The surface that this minibinder covered was a patch of helices on subunit IIA of the PTS lactose/cellobiose transporter from Lactobacillaceae. Much of it was hydrophobic, made of methionine, leucine and isoleucine side chains, with a cysteine, a histidine and acidic aspartates alongside.

The target had this sequence: MTPSNDQLAMQILLAAGQAKQELFHAITVHRQGQALTLQSGRSHLVTAHQAQNQLTARLADQQTSPDILTCHAMDTLMAVESNYELVQALLSESSEV

The binder started from this one: NNLSDRPRLTFRLTADGRVVPVSPSDNVDADEFLSHFSGIERFVEKFRSAGYSLSQTRDEISGLYSDQLGIDVEIEVDEDDEQ

Modelled complex:
């Protein structure tokens, strides 16, 4: 019924990667004169956080430490989220402060 | 370890997704190398099953080993044309 720990870690990585791709695309078109739109990429961040929440809750229930794949996935998501916060702060008025 | 703080492992990733050891003999003993070889085979399968390309798989494994284990993993990706 639910995905495995590895499947959740892979879902985090895939969604974080999509969010990052959308972020760089949004910056590129903004430099060309279009409005900065981050919402498409933020939907991928929501997906990544949902997978991370399931994974961390499961690990806590199992009383197990994350393995190196899980740590890598969580670090990747944290880095991409930080990139979104910085870009929003620098390039537009925050609507989600 | 040795003069470097980081062990270094070299593998080749074939066009059909197989992992081949290239340079096992640096400052890493044989049992440690075989353990990492097995782990890398498992990670290649996980990333490839998730839809990652060979190049994306190489990059993710290299980053994962560097960041989490302090190991430099060099993977040479084959670009065979299947003619």
């Amino acid at each position: 019924m639910t995905p495995s720990n590895d499947q959740l870690a892979m879902q985090i990585l895939l969604a974080a990667g999509q969010a990052k791709q959308e972020l760089f695309h949004a910056i590129t078109v903004h430099r060309q004169g279009q409005a900065l739109t981050l919402q498409s990429g933020r939907s991928h961040l929501v997906t990544a956080h949902q997978a991370q929440n399931q994974l961390t809750a499961r690990l806590a229930d199992q009383q197990t430490s994350p393995d190196i794949l899980t740590c890598h996935a969580m670090d990747t998501l944290m880095a991409v989220e930080s990139n979104y916060e910085l870009v929003q702060a620098l390039l537009s008025e925050s609507s989600e402060v | 370890n040795n003069l470097s703080d980081r062990p270094r492992l070299t593998f080749r990733l074939t066009a059909d997704g197989r992992v081949v050891p290239v340079s096992p003999s640096d400052n890493v003993d044989a049992d440690e190398f075989l353990s990492h070889f097995s782990g890398i085979e498992r990670f290649v399968e996980k990333f490839r099953s998730a839809g990652y390309s060979l190049s994306q798989t190489r990059d993710e494994i290299s980053g994962l080993y560097s960041d989490q284990l302090g190991i430099d993993v060099e993977i040479e990706v084959d670009e065979d044309d299947e003619q």

All structures and binding outcomes here were computational predictions, and none was measured in an experiment.

In the starting model, the binder's first helix laid Phe43 against the target's Ile68 and Leu69, and Phe47 against the target's Met10 and Leu13, while its Lys46 paired with target Asp6. The following loop supplied Tyr52. The binder's second helix brought Glu60, Leu64, Gln68 and its own Leu69 to the region around target Ile68 and His72. Every mutation was made in the binder, and each design was built on the best one so far, which I will call the template.

The first design changed phenylalanine 43 to methionine, phenylalanine 47 to tyrosine, alanine 50 to lysine and leucine 64 to serine. The two rings had covered the hydrophobic residues just described, Ala50 had grazed target Met10 and Leu14, and Leu64 had rested on target Ile68 and His72. This design ranked far lower than the start. It could not be placed on the target with confidence. Adding so much polarity to a greasy face probably hurt, but no single mutation could be blamed.

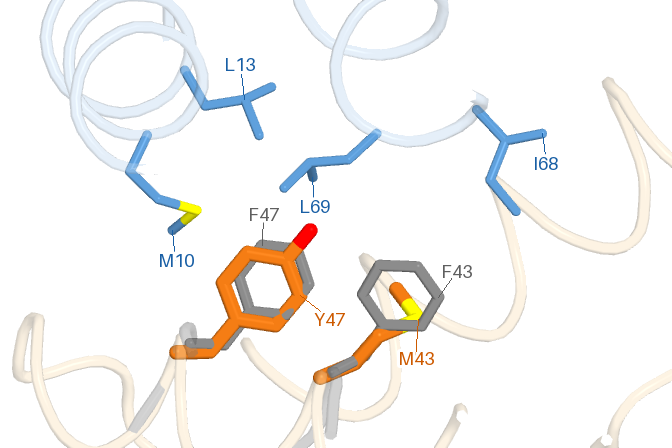
Phenylalanine 47 to tyrosine and phenylalanine 43 to methionine are overlaid on the template's pose, with old side chains in gray, new ones in orange, and target Met10, Leu13, Ile68 and Leu69 in blue. Here and below, any dashes link polar atoms that lie close in one sampled model; the discussion ignores those that don't recur across predictions.

Next came glutamine 68 to serine, alone. On the second helix, this glutamine had lain against target Ile68, Cys71 and His72 and hydrogen bonded to target Asp75. The result was expected to be a much weaker binder, and no reliable binding arrangement emerged. Serine can hydrogen bond too, but it was probably too short to cover that surface and reach the aspartate.

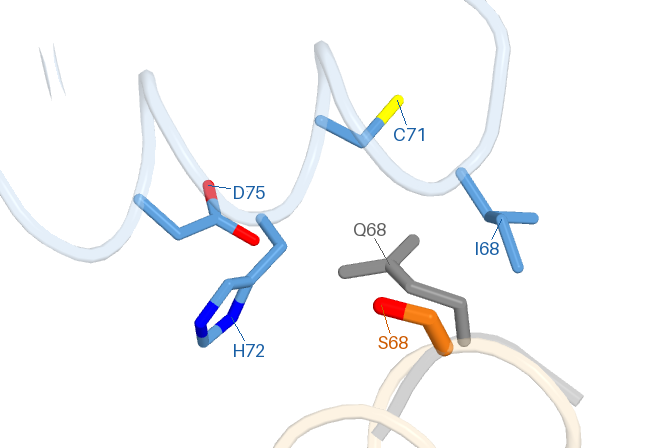
Glutamine 68 to serine is shown beside target Ile68, Cys71, His72 and Asp75.

Another design combined lysine 46 to phenylalanine, glutamate 60 to aspartate and aspartate 67 to alanine. Lys46 had made the salt bridge to target Asp6, Glu60 had hydrogen bonded to target His72, and Asp67 had only brushed that histidine. The combination ranked far lower, leaving the starting sequence as the template. Its position on the target was uncertain. Removing the charge pair or shortening the acid could each have contributed.

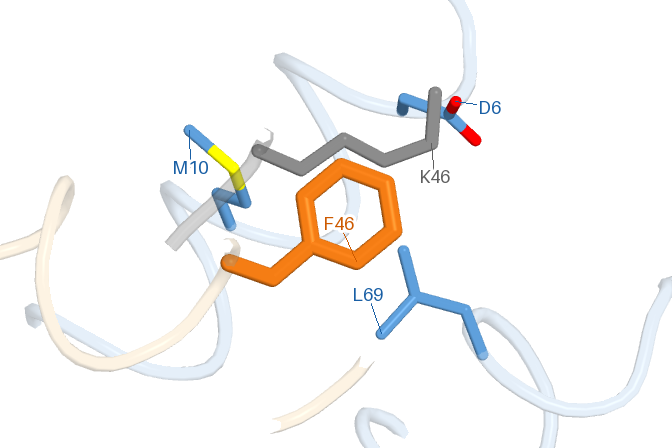
Lysine 46 to phenylalanine appears with target Asp6, Met10 and Leu69.

The following design changed alanine 30 to aspartate, glutamate 60 to histidine and leucine 64 to isoleucine. Ala30 had made no lasting contact, whereas Glu60 had bonded to target His72 and Leu64 had leaned on target Ile68 and His72. This one ranked higher, and all three mutations entered the template. His60 kept the hydrogen bond and also reached target Leu13, Ile64 kept the leucine's partners, and the binder's Tyr52 gained a hydrogen bond to the backbone of target Leu14. A ring that could both pack and hydrogen bond was a plausible advantage, though this design did not separate the three effects.

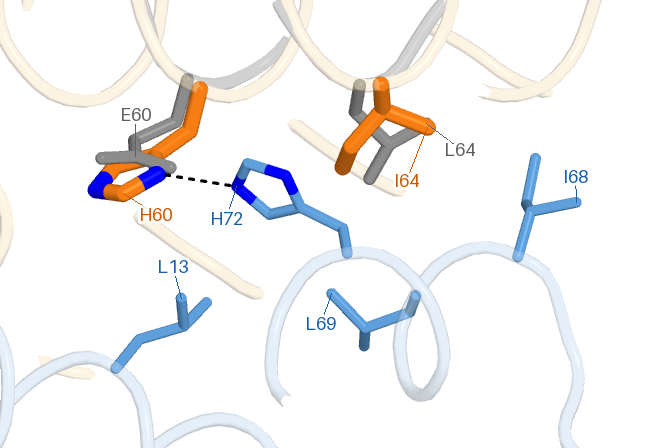
Leucine 64 to isoleucine and glutamate 60 to histidine are drawn with target Leu13, Ile68, Leu69 and His72.

On that template came phenylalanine 43 to proline, phenylalanine 47 to proline, tyrosine 52 to tryptophan and isoleucine 64 to leucine. Between them, the phenylalanines had covered target Met10, Leu13, Ile68 and Leu69. Tyr52 had held its backbone hydrogen bond, and Ile64 had met target Ile68 and His72. The prediction was for a far weaker binder, with no trustworthy placement. Proline lacks the backbone hydrogen that a helix relies on, so two of them may have distorted the first helix as well as removing its aromatic contacts.

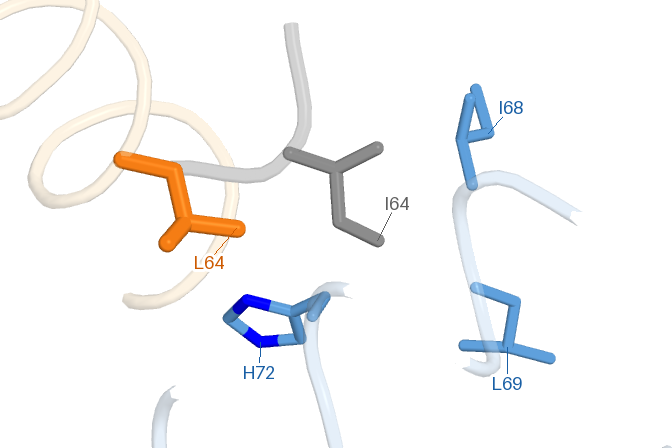
Isoleucine 64 to leucine is superimposed on the template's pose near target Ile68, Leu69 and His72.

Then the loop received a single mutation, tyrosine 52 to phenylalanine, at the residue that had hydrogen bonded to the backbone of target Leu14. The design ranked far higher and became the template. Phe52 settled against target Met10, Leu13 and Leu14. The two side chains differ only by a hydroxyl, and taking a hydroxyl out of water is costly. Without it, the ring could presumably sit more fully in this hydrophobic patch, which seemed to be worth more than the hydrogen bond.

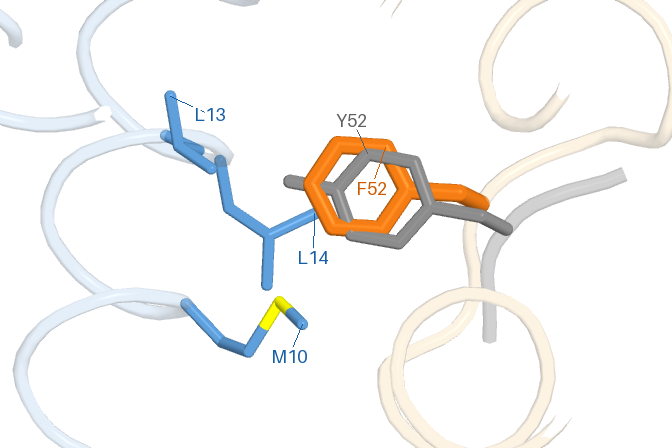
Tyrosine 52 to phenylalanine is shown with target Met10, Leu13 and Leu14.

The next design changed proline 24 to phenylalanine in a strand, along with leucine 34 to glutamate, serine 35 to glutamate and glycine 39 to glutamine in the first helix. None of the old residues had touched the target consistently. It was expected to be a stronger binder, and all four mutations were carried forward. Gln39 just grazed target Ile68 and the others still made no regular contact, so the contacts did not explain the gain.

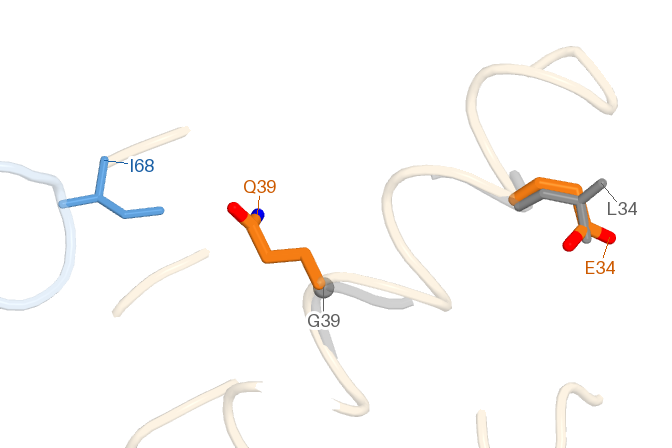
Glycine 39 to glutamine and leucine 34 to glutamate are drawn with target Ile68.

Glutamine 39 to tyrosine was then combined with phenylalanine 43 to isoleucine, phenylalanine 52 to tyrosine and isoleucine 64 to valine. Gln39 had skimmed target Ile68, Phe43 and Ile64 had pressed against it, and Phe52 had covered target Met10, Leu13 and Leu14. This set ranked far below the template and gave no dependable complex. Restoring the hydroxyl at position 52 likely cost something, given the earlier single mutation, and the smaller side chains at 43 and 64 may have added to the loss.

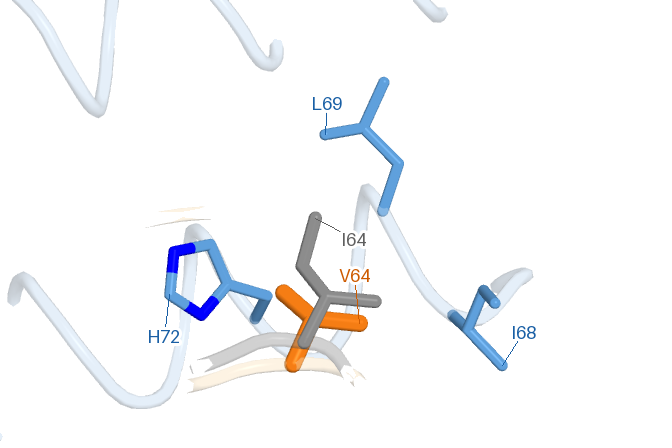
Isoleucine 64 to valine is laid onto the template's pose beside target Ile68, Leu69 and His72.

Another set comprised phenylalanine 43 to tyrosine, phenylalanine 47 to serine, alanine 50 to arginine and glutamine 68 to glutamate. The rings had covered their hydrophobic partners, Ala50 had by now rested on target Met10, and Gln68 had touched target Ile68 while bonding to target Asp75. A much weaker binder was expected, and its placement was unresolved. Glutamate would have put a negative charge near the aspartate, but the three polar substitutions in the first helix were also suspects.

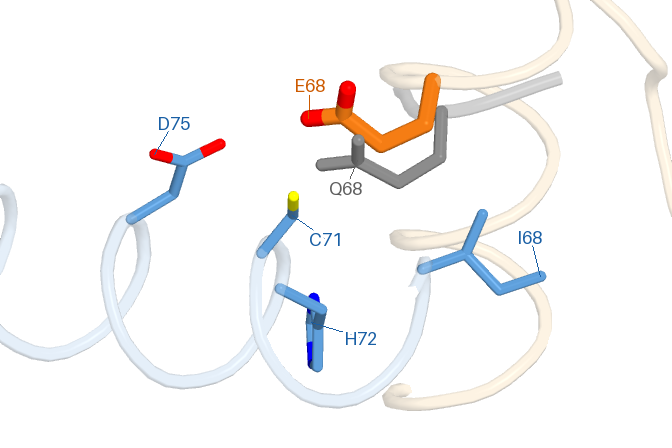
Glutamine 68 to glutamate is overlaid on the template's pose with target Ile68, Cys71, His72 and Asp75.

Isoleucine 64 to serine came by itself, replacing a side chain that had lain against target Ile68 and His72. The design ranked far lower. Ser64 still met the histidine but lost the isoleucine, and a new contact between binder Gln68 and target Cys71 did not compensate. Position 64 apparently needed enough hydrophobic bulk to cover target Ile68.

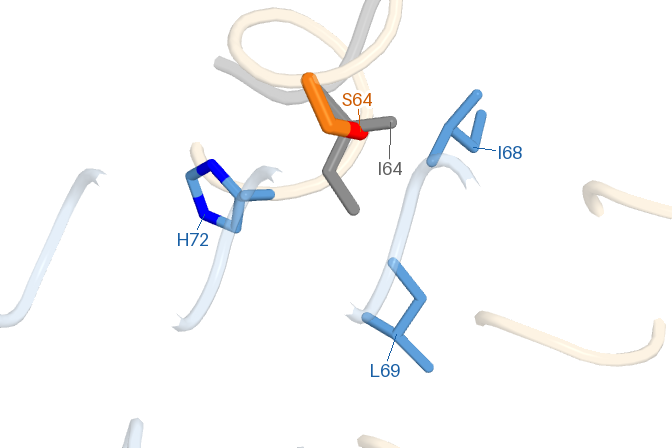
Isoleucine 64 to serine appears beside target Ile68, Leu69 and His72.

One position earlier in the helix, glycine 63 to arginine replaced a residue that had scarcely reached target His72. It ranked about level with the template and was not kept. The arginine did lie against the histidine, but perhaps the cost of holding a long, flexible side chain still offset that added contact.

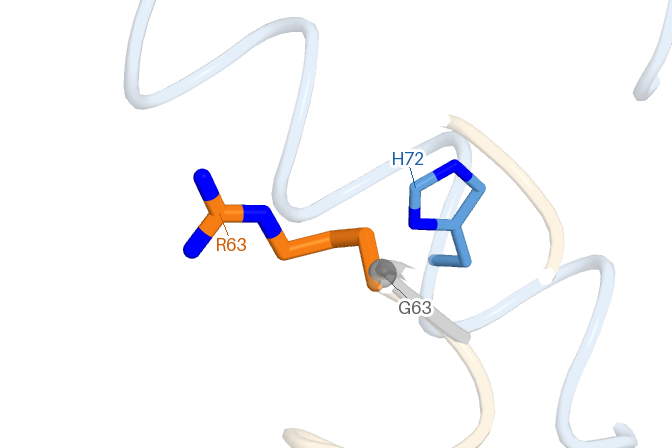
Glycine 63 to arginine is shown with target His72.

Histidine 60 to asparagine altered the residue that had both touched target Leu13 and hydrogen bonded to target His72. This design was expected to be a weaker binder. Asn60 preserved the hydrogen bond but missed the leucine, just as the original glutamate had. That suggested the histidine ring was useful for its packing as well as its polarity.

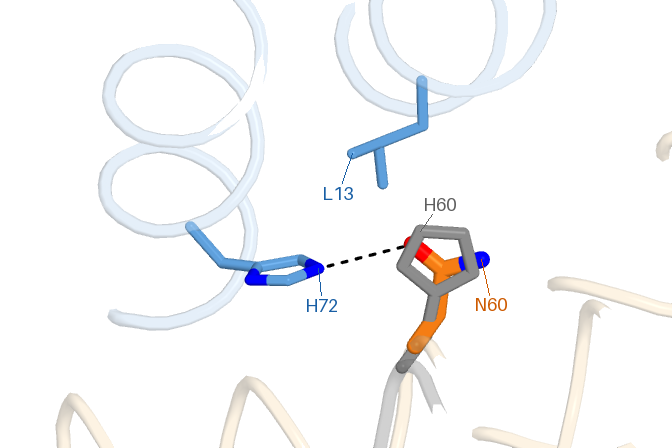
Histidine 60 to asparagine is drawn with target Leu13 and His72.

The next design joined phenylalanine 43 to tryptophan, lysine 46 to histidine and glutamine 68 to isoleucine. Phe43 had covered target Ile68 and Leu69, Lys46 had paired with target Asp6, and Gln68 had engaged target Ile68 and Asp75. It ranked much lower. Trp43 kept the same partners, His46 hydrogen bonded to target Asp6 and touched target Met10, and the new isoleucine met target Ile68 and His72. Plenty of packing remained, so the loss of the salt bridge and of the bond to target Asp75 may have mattered, though the bulkier tryptophan could not be excluded.

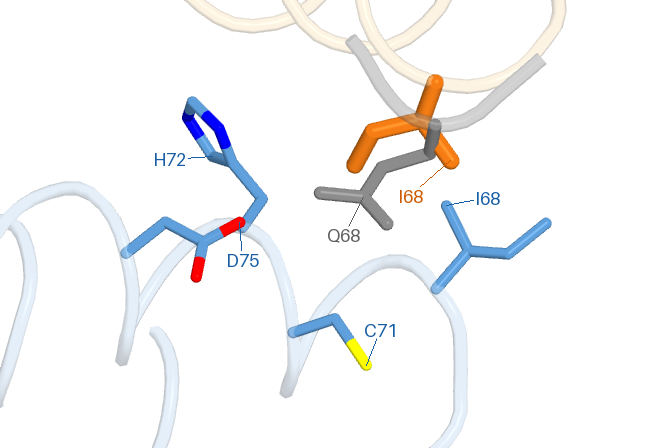
Glutamine 68 to isoleucine appears with target Ile68, Cys71, His72 and Asp75.

Glutamine 39 to glycine restored the starting residue where the glutamine had lightly brushed target Ile68. Predicted binding was essentially unchanged, and the template kept Gln39. The faint contact disappeared with the side chain, which implied that the earlier gain owed more to one or more of the mutations at 24, 34 and 35.

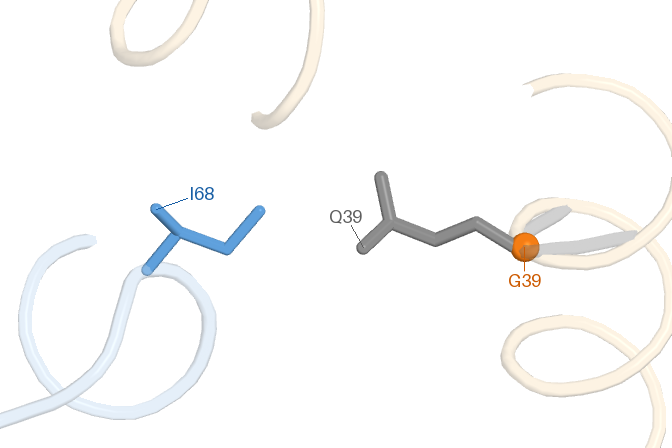
Glutamine 39 to glycine is shown near target Ile68.

Phenylalanine 47 to methionine exchanged a ring that had spanned target Met10, Leu13 and Leu69 for a flexible chain. The design ranked lower. Met47 held on to target Met10 alone. Being hydrophobic was apparently not enough here, and the breadth of the ring was probably what let it reach the leucines as well.

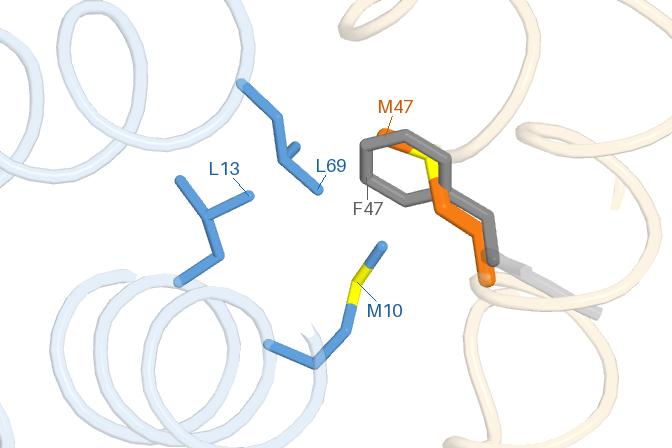
Phenylalanine 47 to methionine is drawn beside target Met10, Leu13 and Leu69.

Then came phenylalanine 52 to arginine, glycine 63 to lysine and glutamine 68 to alanine. Phe52 had occupied the patch around target Leu14, Gly63 had grazed target His72, and Gln68 had contacted target Ile68 and Asp75. The expectation was a far weaker binder, and no convincing bound arrangement was found. Both a hydrophobic anchor and a hydrogen bonding group had been removed, and either might have accounted for it.

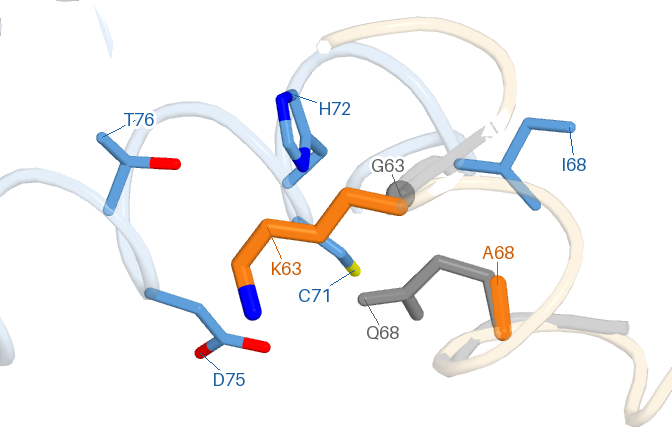
Glutamine 68 to alanine and glycine 63 to lysine are superimposed on the template's pose with target Ile68, Cys71, His72, Asp75 and Thr76.

Phenylalanine 52 to arginine was also made alone, taking away the ring that had rested on target Met10, Leu13 and Leu14. It ranked far lower than the template. Arg52 kept only a glancing contact with target Leu14. As the comparison with tyrosine had suggested, this patch seemed to favor a wholly nonpolar side chain, and it offered no partner for a positive charge.

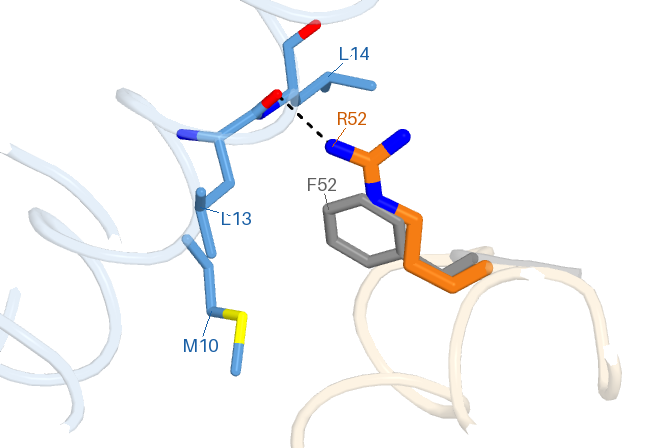
Phenylalanine 52 to arginine appears with target Met10, Leu13 and Leu14.

Another design carried lysine 46 to asparagine, isoleucine 64 to tyrosine and glutamine 68 to phenylalanine. Lys46 and Gln68 had engaged target Asp6 and Asp75 respectively, and Ile64 had sat on target Ile68 and His72. It was expected to be a much weaker binder and could not be docked reliably. Two large rings a helical turn apart may have crowded the interface, while the original partners of both aspartates were gone.

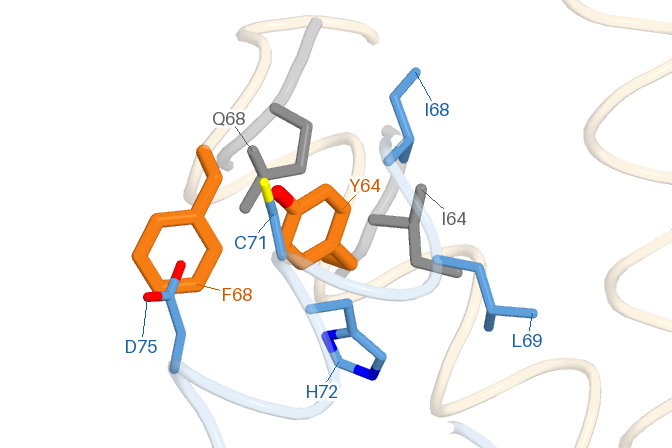
Isoleucine 64 to tyrosine and glutamine 68 to phenylalanine are shown with target Ile68, Leu69, Cys71, His72 and Asp75.

Glutamine 68 to proline changed the second helix where it had touched target Ile68 and hydrogen bonded to target Asp75. This design ranked far lower. Pro68 still met target Ile68, but the hydrogen bond vanished, and the binder's Phe43 lost its own contact with that isoleucine. Beyond removing the amide, proline may have bent the helix enough to shift how the binder sat.

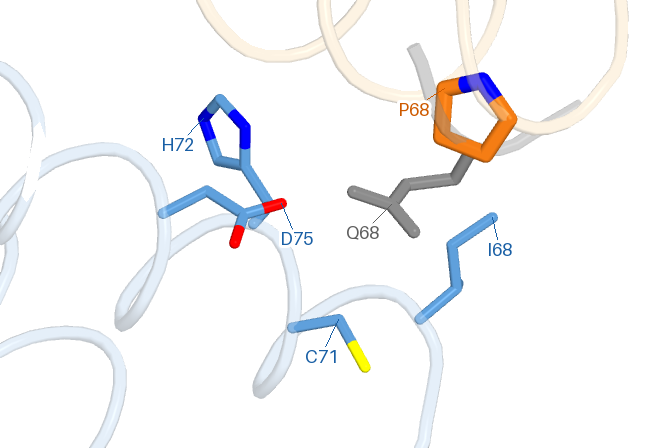
Glutamine 68 to proline is drawn beside target Ile68, Cys71, His72 and Asp75.

The best design overall was therefore the template that carried Phe24, Asp30, Glu34, Glu35, Gln39, Phe52, His60 and Ile64. It ranked far higher than the start, and its interface was predicted with confidence.

Its sequence was: NNLSDRPRLTFRLTADGRVVPVSFSDNVDDDEFEEHFSQIERFVEKFRSAGFSLSQTRDHISGIYSDQLGIDVEIEVDEDDEQ

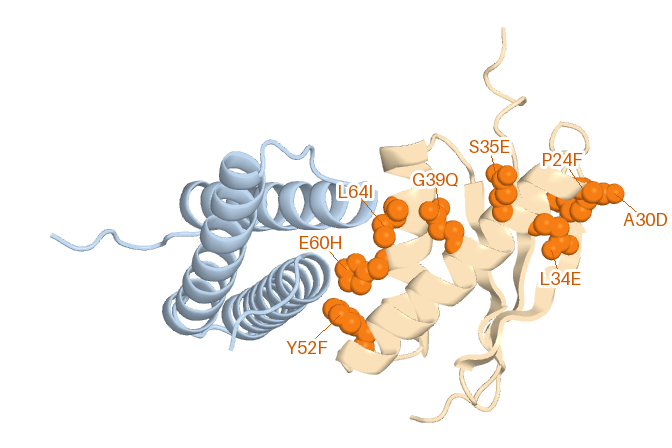
The whole final complex is shown with the target in pale blue, the binder in pale orange, and the side chains that differ from the start as orange spheres.

So what did this target want from a binder? The predictions favored a hydrophobic center. Phenylalanines at binder positions 47 and 52 covered the target's Met10 and Leu13 region, with a small Ala50 beside them, while binder Phe43, Ile64 and Leu69 gathered around target Ile68. Around that center they favored matched polar partners: a glutamine at 68 to reach target Asp75, a histidine at 60 to bond with target His72 while touching target Leu13, and a lysine at 46 facing target Asp6. Single mutations supported the choices at 47, 52, 60, 64 and 68, whereas 43, 46 and 50 changed only in combinations and 69 was never varied.

The predictions disfavored a hydroxyl or a positive charge at binder position 52, a small polar residue at 64, and the loss of the ring at 47 or 60. Every design that replaced Gln68 or put proline into an interface helix ranked far lower, and extra contact at 39 or 63 made little difference. Above all, they favored covering the target's methionine, leucines and isoleucine with well-fitted nonpolar side chains while keeping partners for its aspartates and histidine.